A tyrosine on one of the target's β-strands lends this site its character, with a ring to pack against and a polar tip. Around it lie a lysine, a leucine and a phenylalanine, and the neighbouring loops add histidines, a proline and an arginine. The target is an HTH LytTR-type domain-containing protein from Cytophagales, possibly just one domain of it, and the binder is a 116-residue nanobody. All structures and outcomes here are model predictions, plausible but not checked by experiment.

Target sequence: MTTTLPLPHLHFKHHLPFPVQDVMRLDGKGNYTVLTLSDGTQFLSSRSLGIYETIFPESFFRVHKGCIINLEFLQDLDAERHLAILNDGAEVSVSRRRWPELKVRFTD

Starting nanobody: EVQLVESGGGQVETGGSLRLSCQASGSTFSILQMAWFRQRPGKEREFVATILVPFNEITYGSSVKGRFTISRDNAKSTVYLQMNSLKPEDTAVYYCYATSGDSYSWGQGTQVTVSS

Folding the sequences together gives this model.
Amino acid sequence: MTTTLPLPHLHFKHHLPFPVQDVMRLDGKGNYTVLTLSDGTQFLSSRSLGIYETIFPESFFRVHKGCIINLEFLQDLDAERHLAILNDGAEVSVSRRRWPELKVRFTD
Amino acid sequence: EVQLVESGGGQVETGGSLRLSCQASGSTFSILQMAWFRQRPGKEREFVATILVPFNEITYGSSVKGRFTISRDNAKSTVYLQMNSLKPEDTAVYYCYATSGDSYSWGQGTQVTVSS
């Protein structure tokens, strides 16, 4: 998947140069947030994960203190290890408190 | 606000090399990320290379890894893209990108044409 290049005067509400639906996951890194797109492209933001949790749509799910995933890219769950498995094969830990809701959201 | 100007594009034969430059100006002290993207004919823009400045971490798109090198001047206002072993598929407009604080900027682009 490639990101559409924005025109000079085109701004998205999240102040990043790509549509929100292209984002696969967000991770805290030091004082920054790293947004990883479905094609592996990474963008660094000075906004916190908490800000993104409030402005991104409901398909984005906070799996623990350091990570938000886009449920559109959730491929599978590993109940024994409490892992979310994304379309690229990445395994993401899910906190005990967040697991029950994620399981419900995954089965729709 | 940061302004970006690309240079170094041109025409080159398959197997050749080019070096692109991107000069940043304005409020450059708060730059967090500098990157290169490209738009090939009939395709959407795609990621080429990035530097995450606070961590000095570099990543490349899979189609250019091993052939292209991104680097930054010690003065921190210029980023380069060294493009080696060029292929016709690398023909594109190359765009510089930067984030600065809570905003981002794009350059106007520089054309690279790789002939058979």
């Amino acid at each position: 998947m490639t990101t559409t290049l924005p025109l000079p005067h085109l701004h998205f509400k999240h102040h990043l140069p790509f549509p929100v639906q292209d984002v696969m996951r967000l991770d805290g890194k030091g004082n920054y947030t790293v947004l990883t797109l479905s094609d592996g492209t990474q963008f660094l933001s000075s906004r916190s994960l908490g800000i993104y949790e409030t402005i991104f749509p409901e398909s984005f799910f906070r799996v623990h203190k350091g990570c938000i995933i886009n449920l559109e890219f959730l491929q599978d769950l590993d109940a024994e290890r409490h892992l979310a498995i994304l379309n690229d094969g990445a395994e993401v830990s899910v906190s005990r408190r967040r697991w029950p809701e994620l399981k419900v959201r995954f089965t729709d | 606000e940061v302004q970006l100007v690309e240079s170094g594009g041109g025409q080159v034969e398959t197997g050749g090399s080019l070096r692109l430059s991107c000069q940043a100006s304005g409020s450059t002290f708060s730059i967090l990320q500098m990157a290169w993207f490209r738009q090939r004919p009939g395709k959407e823009r795609e990621f080429v290379a990035t530097i995450l400045v606070p961590f000095n971490e570099i990543t490349y798109g899979s189609s250019v890894k091993g052939r292209f090198t991104i680097s930054r001047d010690n003065a921190k206002s210029t980023v380069y893209l060294q493009m080696n072993s060029l292929k016709p598929e690398d023909t594109a407009v190359y765009y510089c990108y930067a984030t600065s604080g809570d905003s981002y900027s794009w350059g106007q682009g520089t054309q690279v044409t790789v002939s058979s």

Residues are numbered sequentially along each chain, not by an antibody scheme. Every substitution is in the binder, and each variant is built on and compared with the working design, the best one so far.

## Positions 57 and 102

The first variant is p.Glu57Tyr + p.Asp102Thr. Glu57 in CDR2 forms a salt bridge with target Lys29, and Asp102 in CDR3 forms one with target Arg47.

It is predicted to bind far worse, and the starting nanobody remains the working design. The model cannot place the variant reliably. Losing both charge pairs is a likely cause, though their separate contributions are unknown.

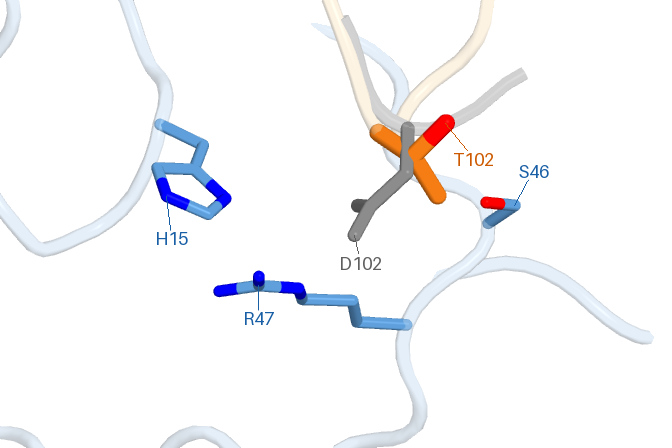
The p.Asp102Thr substitution, laid onto the earlier pose, with the old side chain gray, the new one orange and target His15, Ser46 and Arg47 blue. These views use one predicted model apiece and draw its polar contacts as dashes; some don't hold up in repeat predictions, and the text doesn't count them.

## Position 55

Phe55 in CDR2 rests against target Lys29, Tyr32 and Leu44. Here p.Phe55Asn replaces it with a small amide.

The variant ranks lower and is dropped. Asn55 holds no lasting contact, and the binder shifts, breaking the salt bridge from Glu57 to target Lys29. New packing elsewhere, such as binder Leu32 on target Leu44, apparently cannot replace a ring that covers this patch.

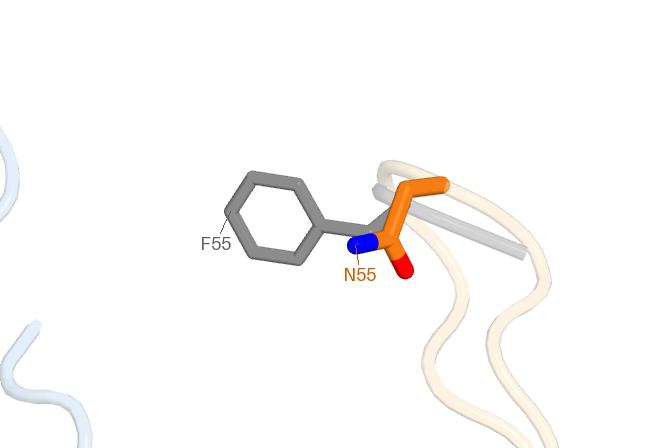
The p.Phe55Asn substitution, with the old binder laid onto the new pose and no target residue near enough to draw.

## Positions 55 and 104

With p.Phe55Leu + p.Tyr104Leu, two rings become aliphatic. Phe55 covers the patch around target Tyr32, while Tyr104 in CDR3 lies along target His15, Leu16 and Pro17 and hydrogen-bonds to the backbone of target Leu10.

Predicted binding is much worse, so neither is kept. No dependable pose emerges. Leucine is hydrophobic but lacks a flat face and a hydroxyl, which could matter at either position.

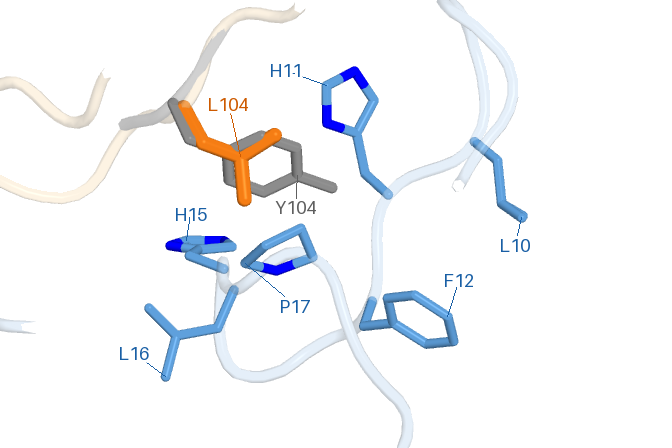
The p.Tyr104Leu substitution, laid onto the earlier pose beside target Leu10, His15, Leu16 and Pro17.

## Valine at 55

On its own, p.Phe55Val puts a short, branched side chain where the ring meets target Lys29, Tyr32 and Leu44.

This variant ranks far lower and is discarded, with its placement on the target uncertain. Valine probably cannot span the patch. Polar asparagine costs less, so hydrophobicity alone does not describe what this position needs.

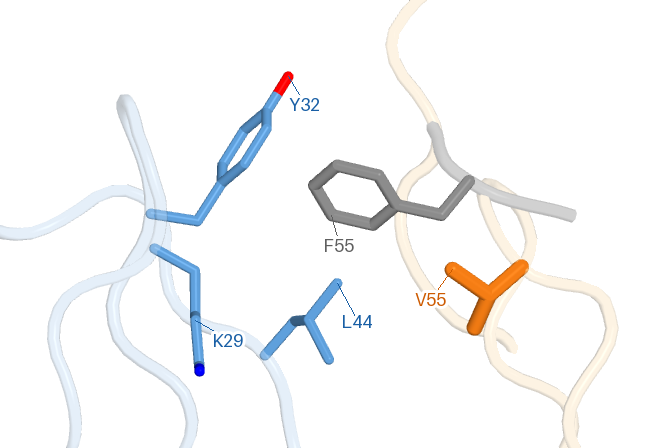
The p.Phe55Val substitution with target Lys29, Tyr32 and Leu44.

## Other rings at 55 and 104

In p.Phe55Trp + p.Tyr104His, the ring beside target Tyr32 grows and the ring along the target's His15–Pro17 loop shrinks.

The pair is predicted to bind worse and is set aside. Trp55 keeps the partners of Phe55, whereas His104 retains only target Pro17 and loses the backbone hydrogen bond. That points toward position 104, without clearing the tryptophan.

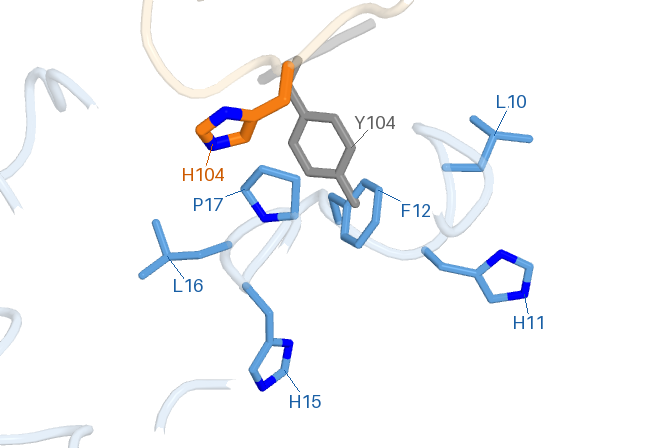
The p.Tyr104His substitution beside target Leu10, His15, Leu16 and Pro17.

## Position 97

Tyr97, at the base of CDR3, touches target Pro17 and Phe43. The substitution p.Tyr97Met makes it a flexible, sulfur-containing chain.

The ranking is essentially unchanged, and the working design keeps its tyrosine. Met97 loses the proline but still meets target Phe43. Methionine often packs well against aromatic rings, which may be enough here.

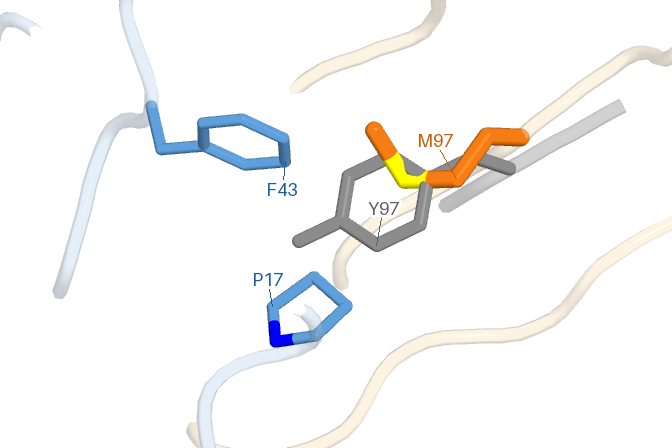
The p.Tyr97Met substitution with target Pro17 and Phe43.

## Positions 32 and 97

Next comes p.Leu32Tyr + p.Tyr97His. Binder Leu32 in CDR1 sits against target Tyr32 and Ser46, and binder Tyr97 against target Pro17 and Phe43.

The variant falls far down the ranking and is not kept. Its pose is too uncertain to interpret. A larger residue at 32 might crowd the interface, or histidine might be too polar for target Phe43.

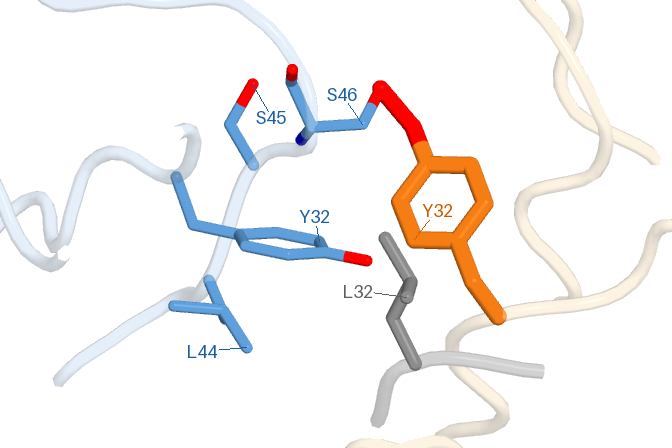
The binder's p.Leu32Tyr substitution near target Tyr32, Leu44, Ser45 and Ser46.

## Positions 32 and 50

The pair p.Leu32Arg + p.Thr50Leu changes the leucine that meets target Tyr32 and Ser46, along with a CDR2 threonine that only grazes target Gln42.

Much worse binding is predicted, and both are dropped. The model settles on no trustworthy arrangement. Arginine brings positive charge toward a site already bearing Lys29 and Arg47, while leucine adds bulk at 50, and either could be responsible.

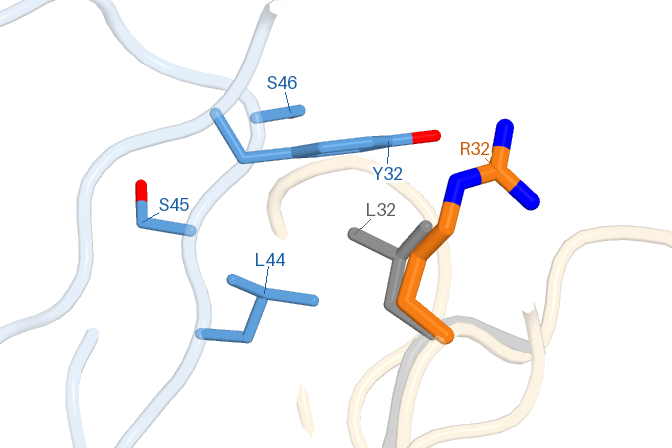
The p.Leu32Arg substitution, laid onto the earlier pose near target Tyr32, Leu44, Ser45 and Ser46.

## Position 101

Gly101 in CDR3 just brushes target Ser46, and p.Gly101Asp gives it an acidic side chain.

The variant ranks lower, so glycine stays. Asp101 makes the same faint contact and gains no salt bridge. The contacts do not explain the loss, though glycine may allow a backbone shape that aspartate disfavors.

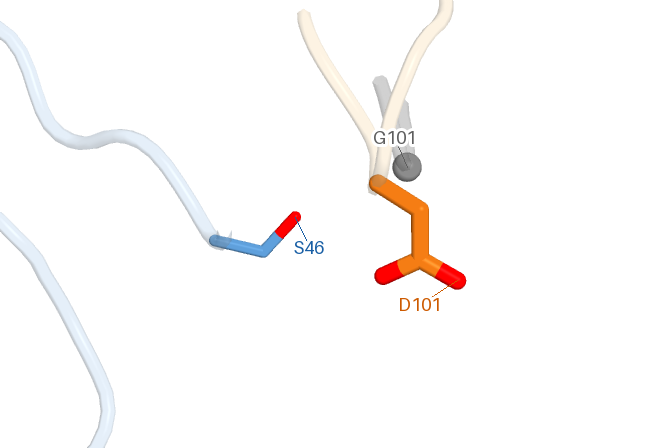
The p.Gly101Asp substitution beside target Ser46.

## Positions 34 and 104

This variant carries p.Met34Trp + p.Tyr104Ser. Met34 in CDR1 has no regular target partner, while Tyr104 lines the target's His15–Pro17 loop and bonds to the backbone of target Leu10.

It is predicted to bind worse and is not adopted. Trp34 finds no partner either, Ser104 hardly reaches target Leu10 and Pro17, and binder Leu32 loses target Ser46. A hydroxyl on so short a side chain seems a poor replacement for tyrosine, although Trp34 could also disturb the binder's core.

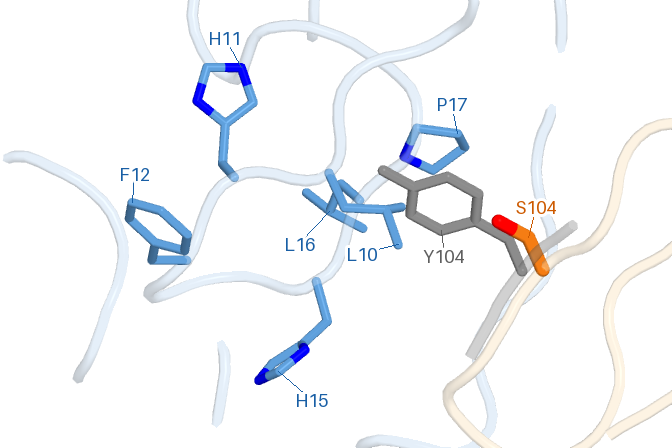
The p.Tyr104Ser substitution beside target Leu10, His15, Leu16 and Pro17.

## Positions 102 and 104

Both substitutions in p.Asp102Tyr + p.Tyr104Ser fall in CDR3, where Asp102 pairs with target Arg47 and Tyr104 covers target His15, Leu16 and Pro17.

The ranking drops sharply, leaving the working design as it is. No credible pose is found. The earlier Ser104 variant does retain one, which hints that replacing Asp102 adds to the damage, though the two also differ at 34.

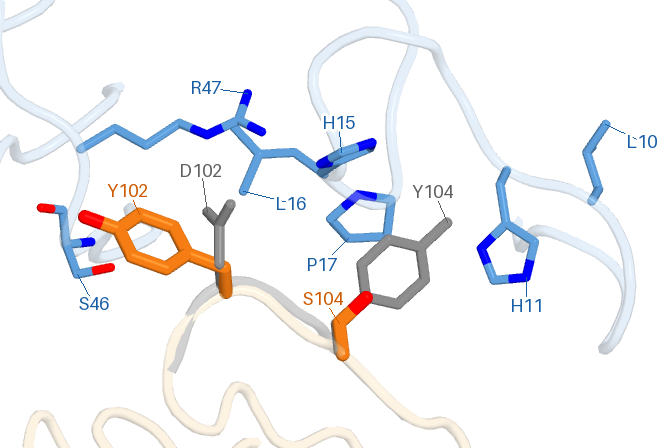
The p.Asp102Tyr + p.Tyr104Ser pair, laid onto the earlier pose with target residues including His15, Pro17 and Arg47.

## Position 50

Thr50 makes only glancing contact with target Gln42. The substitution p.Thr50Ile keeps its branching but trades the hydroxyl for a larger hydrocarbon group.

Binding is predicted to be far worse, and threonine is retained. The model cannot position this variant with confidence. So faint a contact hardly explains that, but the position may lack room for a larger nonpolar residue, which would also fit the Leu50 variant.

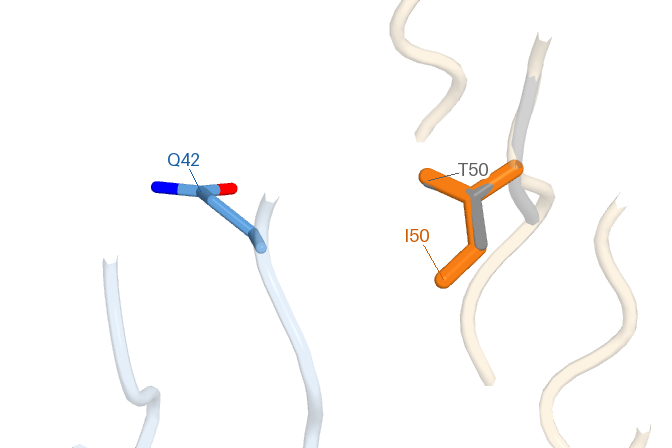
The p.Thr50Ile substitution, laid onto the earlier pose near target Gln42.

## Positions 55 and 99

In p.Phe55Arg + p.Thr99Asn, the ring on target Lys29, Tyr32 and Leu44 changes together with a CDR3 threonine that skims target Leu44.

The pair ranks much lower and is abandoned. Its binding mode is unresolved. Arginine would put a positive charge near target Lys29, a plausible penalty, but the effect of Asn99 cannot be separated out.

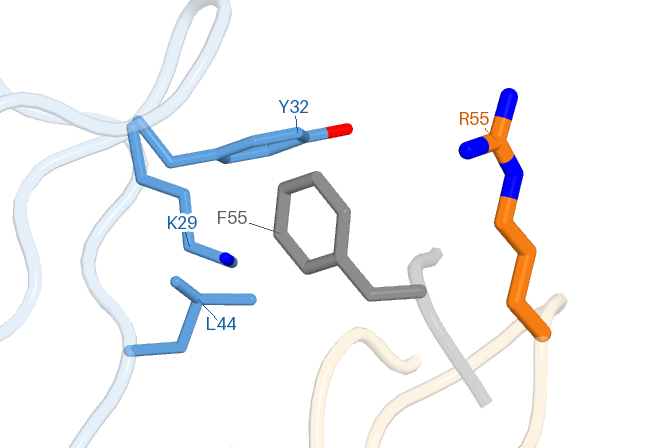
The p.Phe55Arg substitution, laid onto the earlier pose with target Lys29, Tyr32 and Leu44.

## Position 99

The substitution p.Thr99Ser removes a methyl group from the residue that lightly touches target Leu44.

This variant is predicted to bind better and becomes the working design. Ser99 touches the leucine just as lightly, but a hydrogen bond involving the backbone appears between binder Asp102 and target His15. The smaller residue may let CDR3 settle more comfortably against the target.

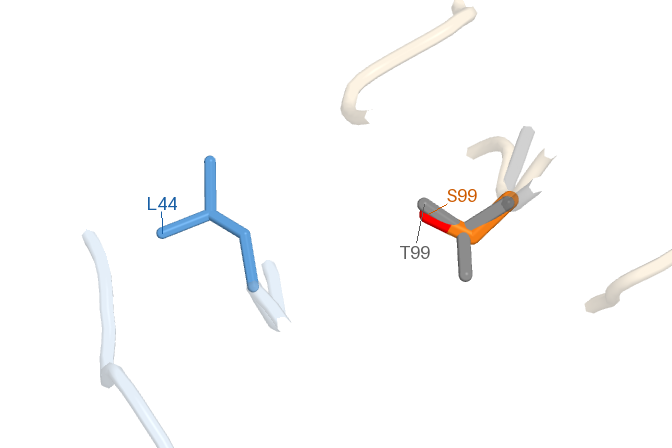
The p.Thr99Ser substitution beside target Leu44.

## Positions 29 and 100

Built on the Ser99 design, p.Phe29Ser + p.Ser100Asp alters one residue in CDR1 and one in CDR3, neither in sustained contact with the target.

The variant ranks higher, and both substitutions are carried forward. Ser29 still has no partner, and Asp100 only grazes target Ser46. The pose shifts, however: binder Leu32 leaves that serine, and the backbone of binder Gly101 hydrogen-bonds to its backbone. The gain probably comes from this repositioning, and neither substitution can be credited alone.

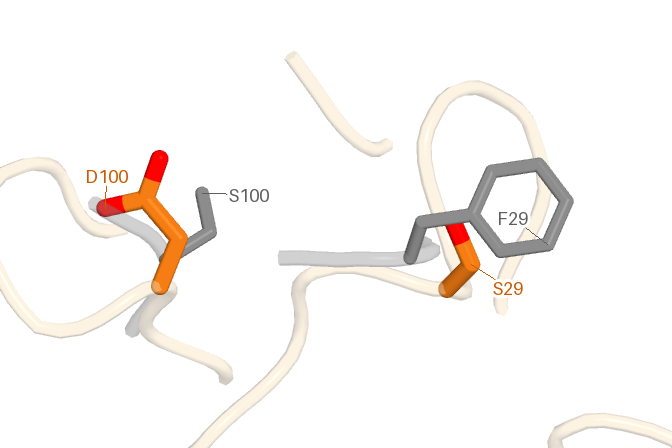
The p.Phe29Ser + p.Ser100Asp pair, with no target residue near enough to draw.

## Isoleucine at 55

In the updated working design, Phe55 still lies on target Lys29, Tyr32 and Leu44. Now p.Phe55Ile is tried.

Predicted binding becomes far worse, so the ring stays. Ile55 only skims target Lys29, Val34 and Leu44 and no longer meets Tyr32. As with valine, a branched aliphatic chain seems to be the wrong shape for this patch.

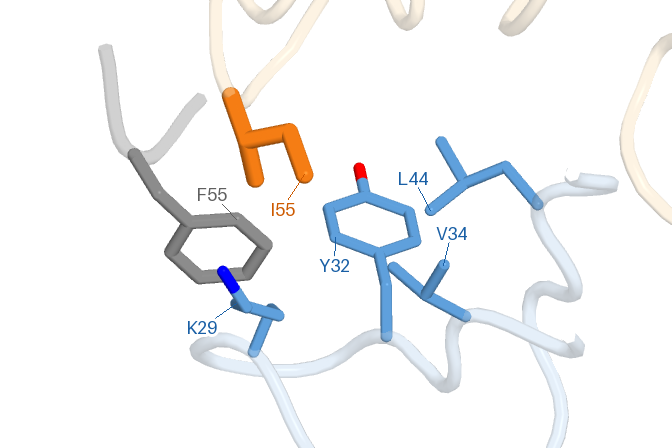
The p.Phe55Ile substitution with target Lys29, Tyr32, Val34 and Leu44.

## Phenylalanine at 97

The substitution p.Tyr97Phe takes the hydroxyl off the ring that meets target Pro17 and Phe43.

It ranks lower and is not kept. Phe97 holds target Phe43 but loses Pro17, and binder Phe37 in the framework loses target Thr41. Methionine gave up the proline without a penalty in the earlier design, so neither that contact nor the hydroxyl fully explains this result. A rigid ring may adapt less well than a flexible chain.

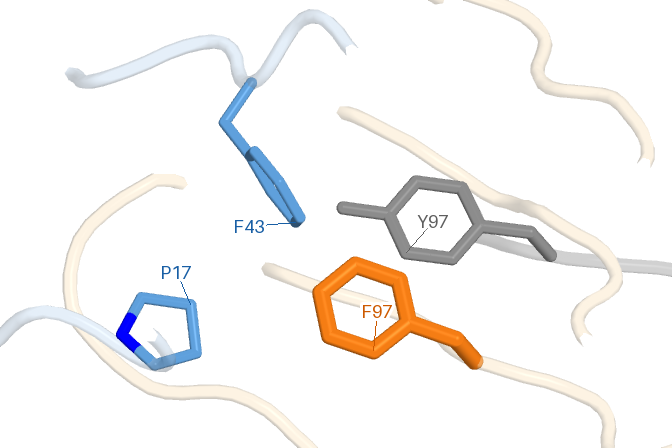
The p.Tyr97Phe substitution with target Pro17 and Phe43.

## Positions 97 and 103

The pair p.Tyr97His + p.Ser103Gln changes the tyrosine on target Pro17 and Phe43 and a CDR3 serine that brushes target Lys13 and His14.

Far worse binding is predicted, and the working design stands. The binder shifts, leaving His97 in weak contact with both partners and Gln103 with none. Binder Tyr104 now reaches target Phe43, but binder Phe37 loses it. Both His97 variants fare badly, suggesting that a polar ring suits this spot poorly, though neither tests it alone.

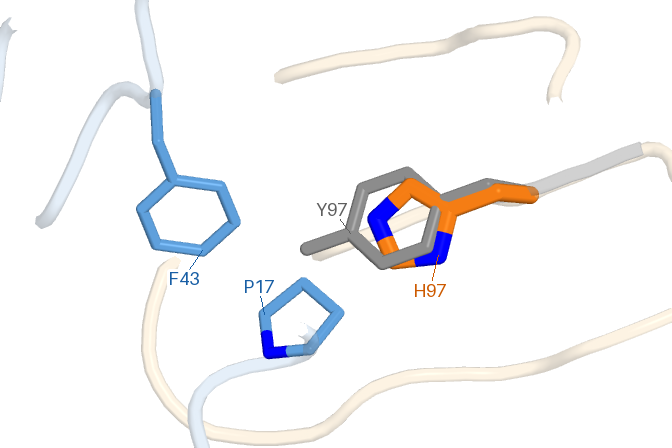
The p.Tyr97His substitution near target Pro17 and Phe43, with the old binder laid onto the new pose.

## The resulting design

The best design carries p.Phe29Ser + p.Thr99Ser + p.Ser100Asp. It is predicted to bind far better than the starting nanobody, with moderate confidence in the modelled interface.

Final nanobody: EVQLVESGGGQVETGGSLRLSCQASGSTSSILQMAWFRQRPGKEREFVATILVPFNEITYGSSVKGRFTISRDNAKSTVYLQMNSLKPEDTAVYYCYASDGDSYSWGQGTQVTVSS

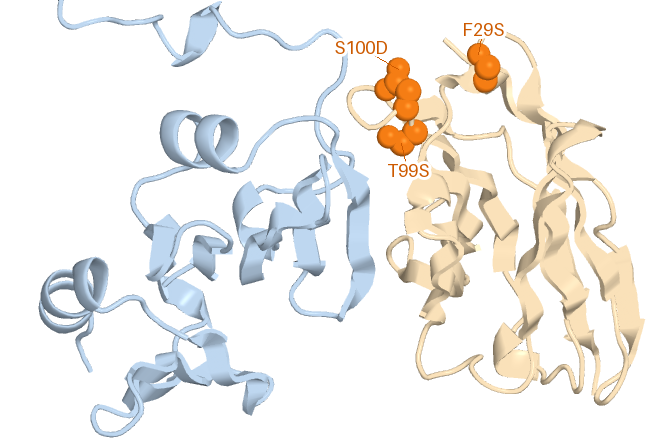
The whole final complex, with the target pale blue, the binder pale orange and the side chains that differ from the start as orange spheres.

## What this target wants

The predictions favor a binder that covers the target's strands with aromatic and hydrophobic side chains. Binder Phe55 has the clearest support, lying on target Lys29, Tyr32 and Leu44, with binder Leu32 and Pro54 also against the tyrosine. Target Phe43 is met by binder Phe37 and Tyr97, where methionine also appears tolerable. Binder Tyr104 lines the target loop from His14 to Pro17, and every variant that replaces it ranks lower, though always alongside another substitution.

Polar contacts complete the modelled interface. Binder Glu57 and Asp102 supply acids for target Lys29 and Arg47, and binder Gln33, never varied, bonds to the backbone of target Gln42 and Leu44. In CDR3, the predictions favor serine at 99 and glycine at 101, whose backbone bonds to target Ser45 and Ser46. Asp100 is supported only together with Ser29.

They disfavor small or branched residues at 55, isoleucine at 50, phenylalanine at 97 and aspartate at 101. Paired substitutions also caution against removing the acids, enlarging Leu32 or placing histidine at 97. The predicted gains come from keeping the main contacts and adjusting residues that scarcely touch the target.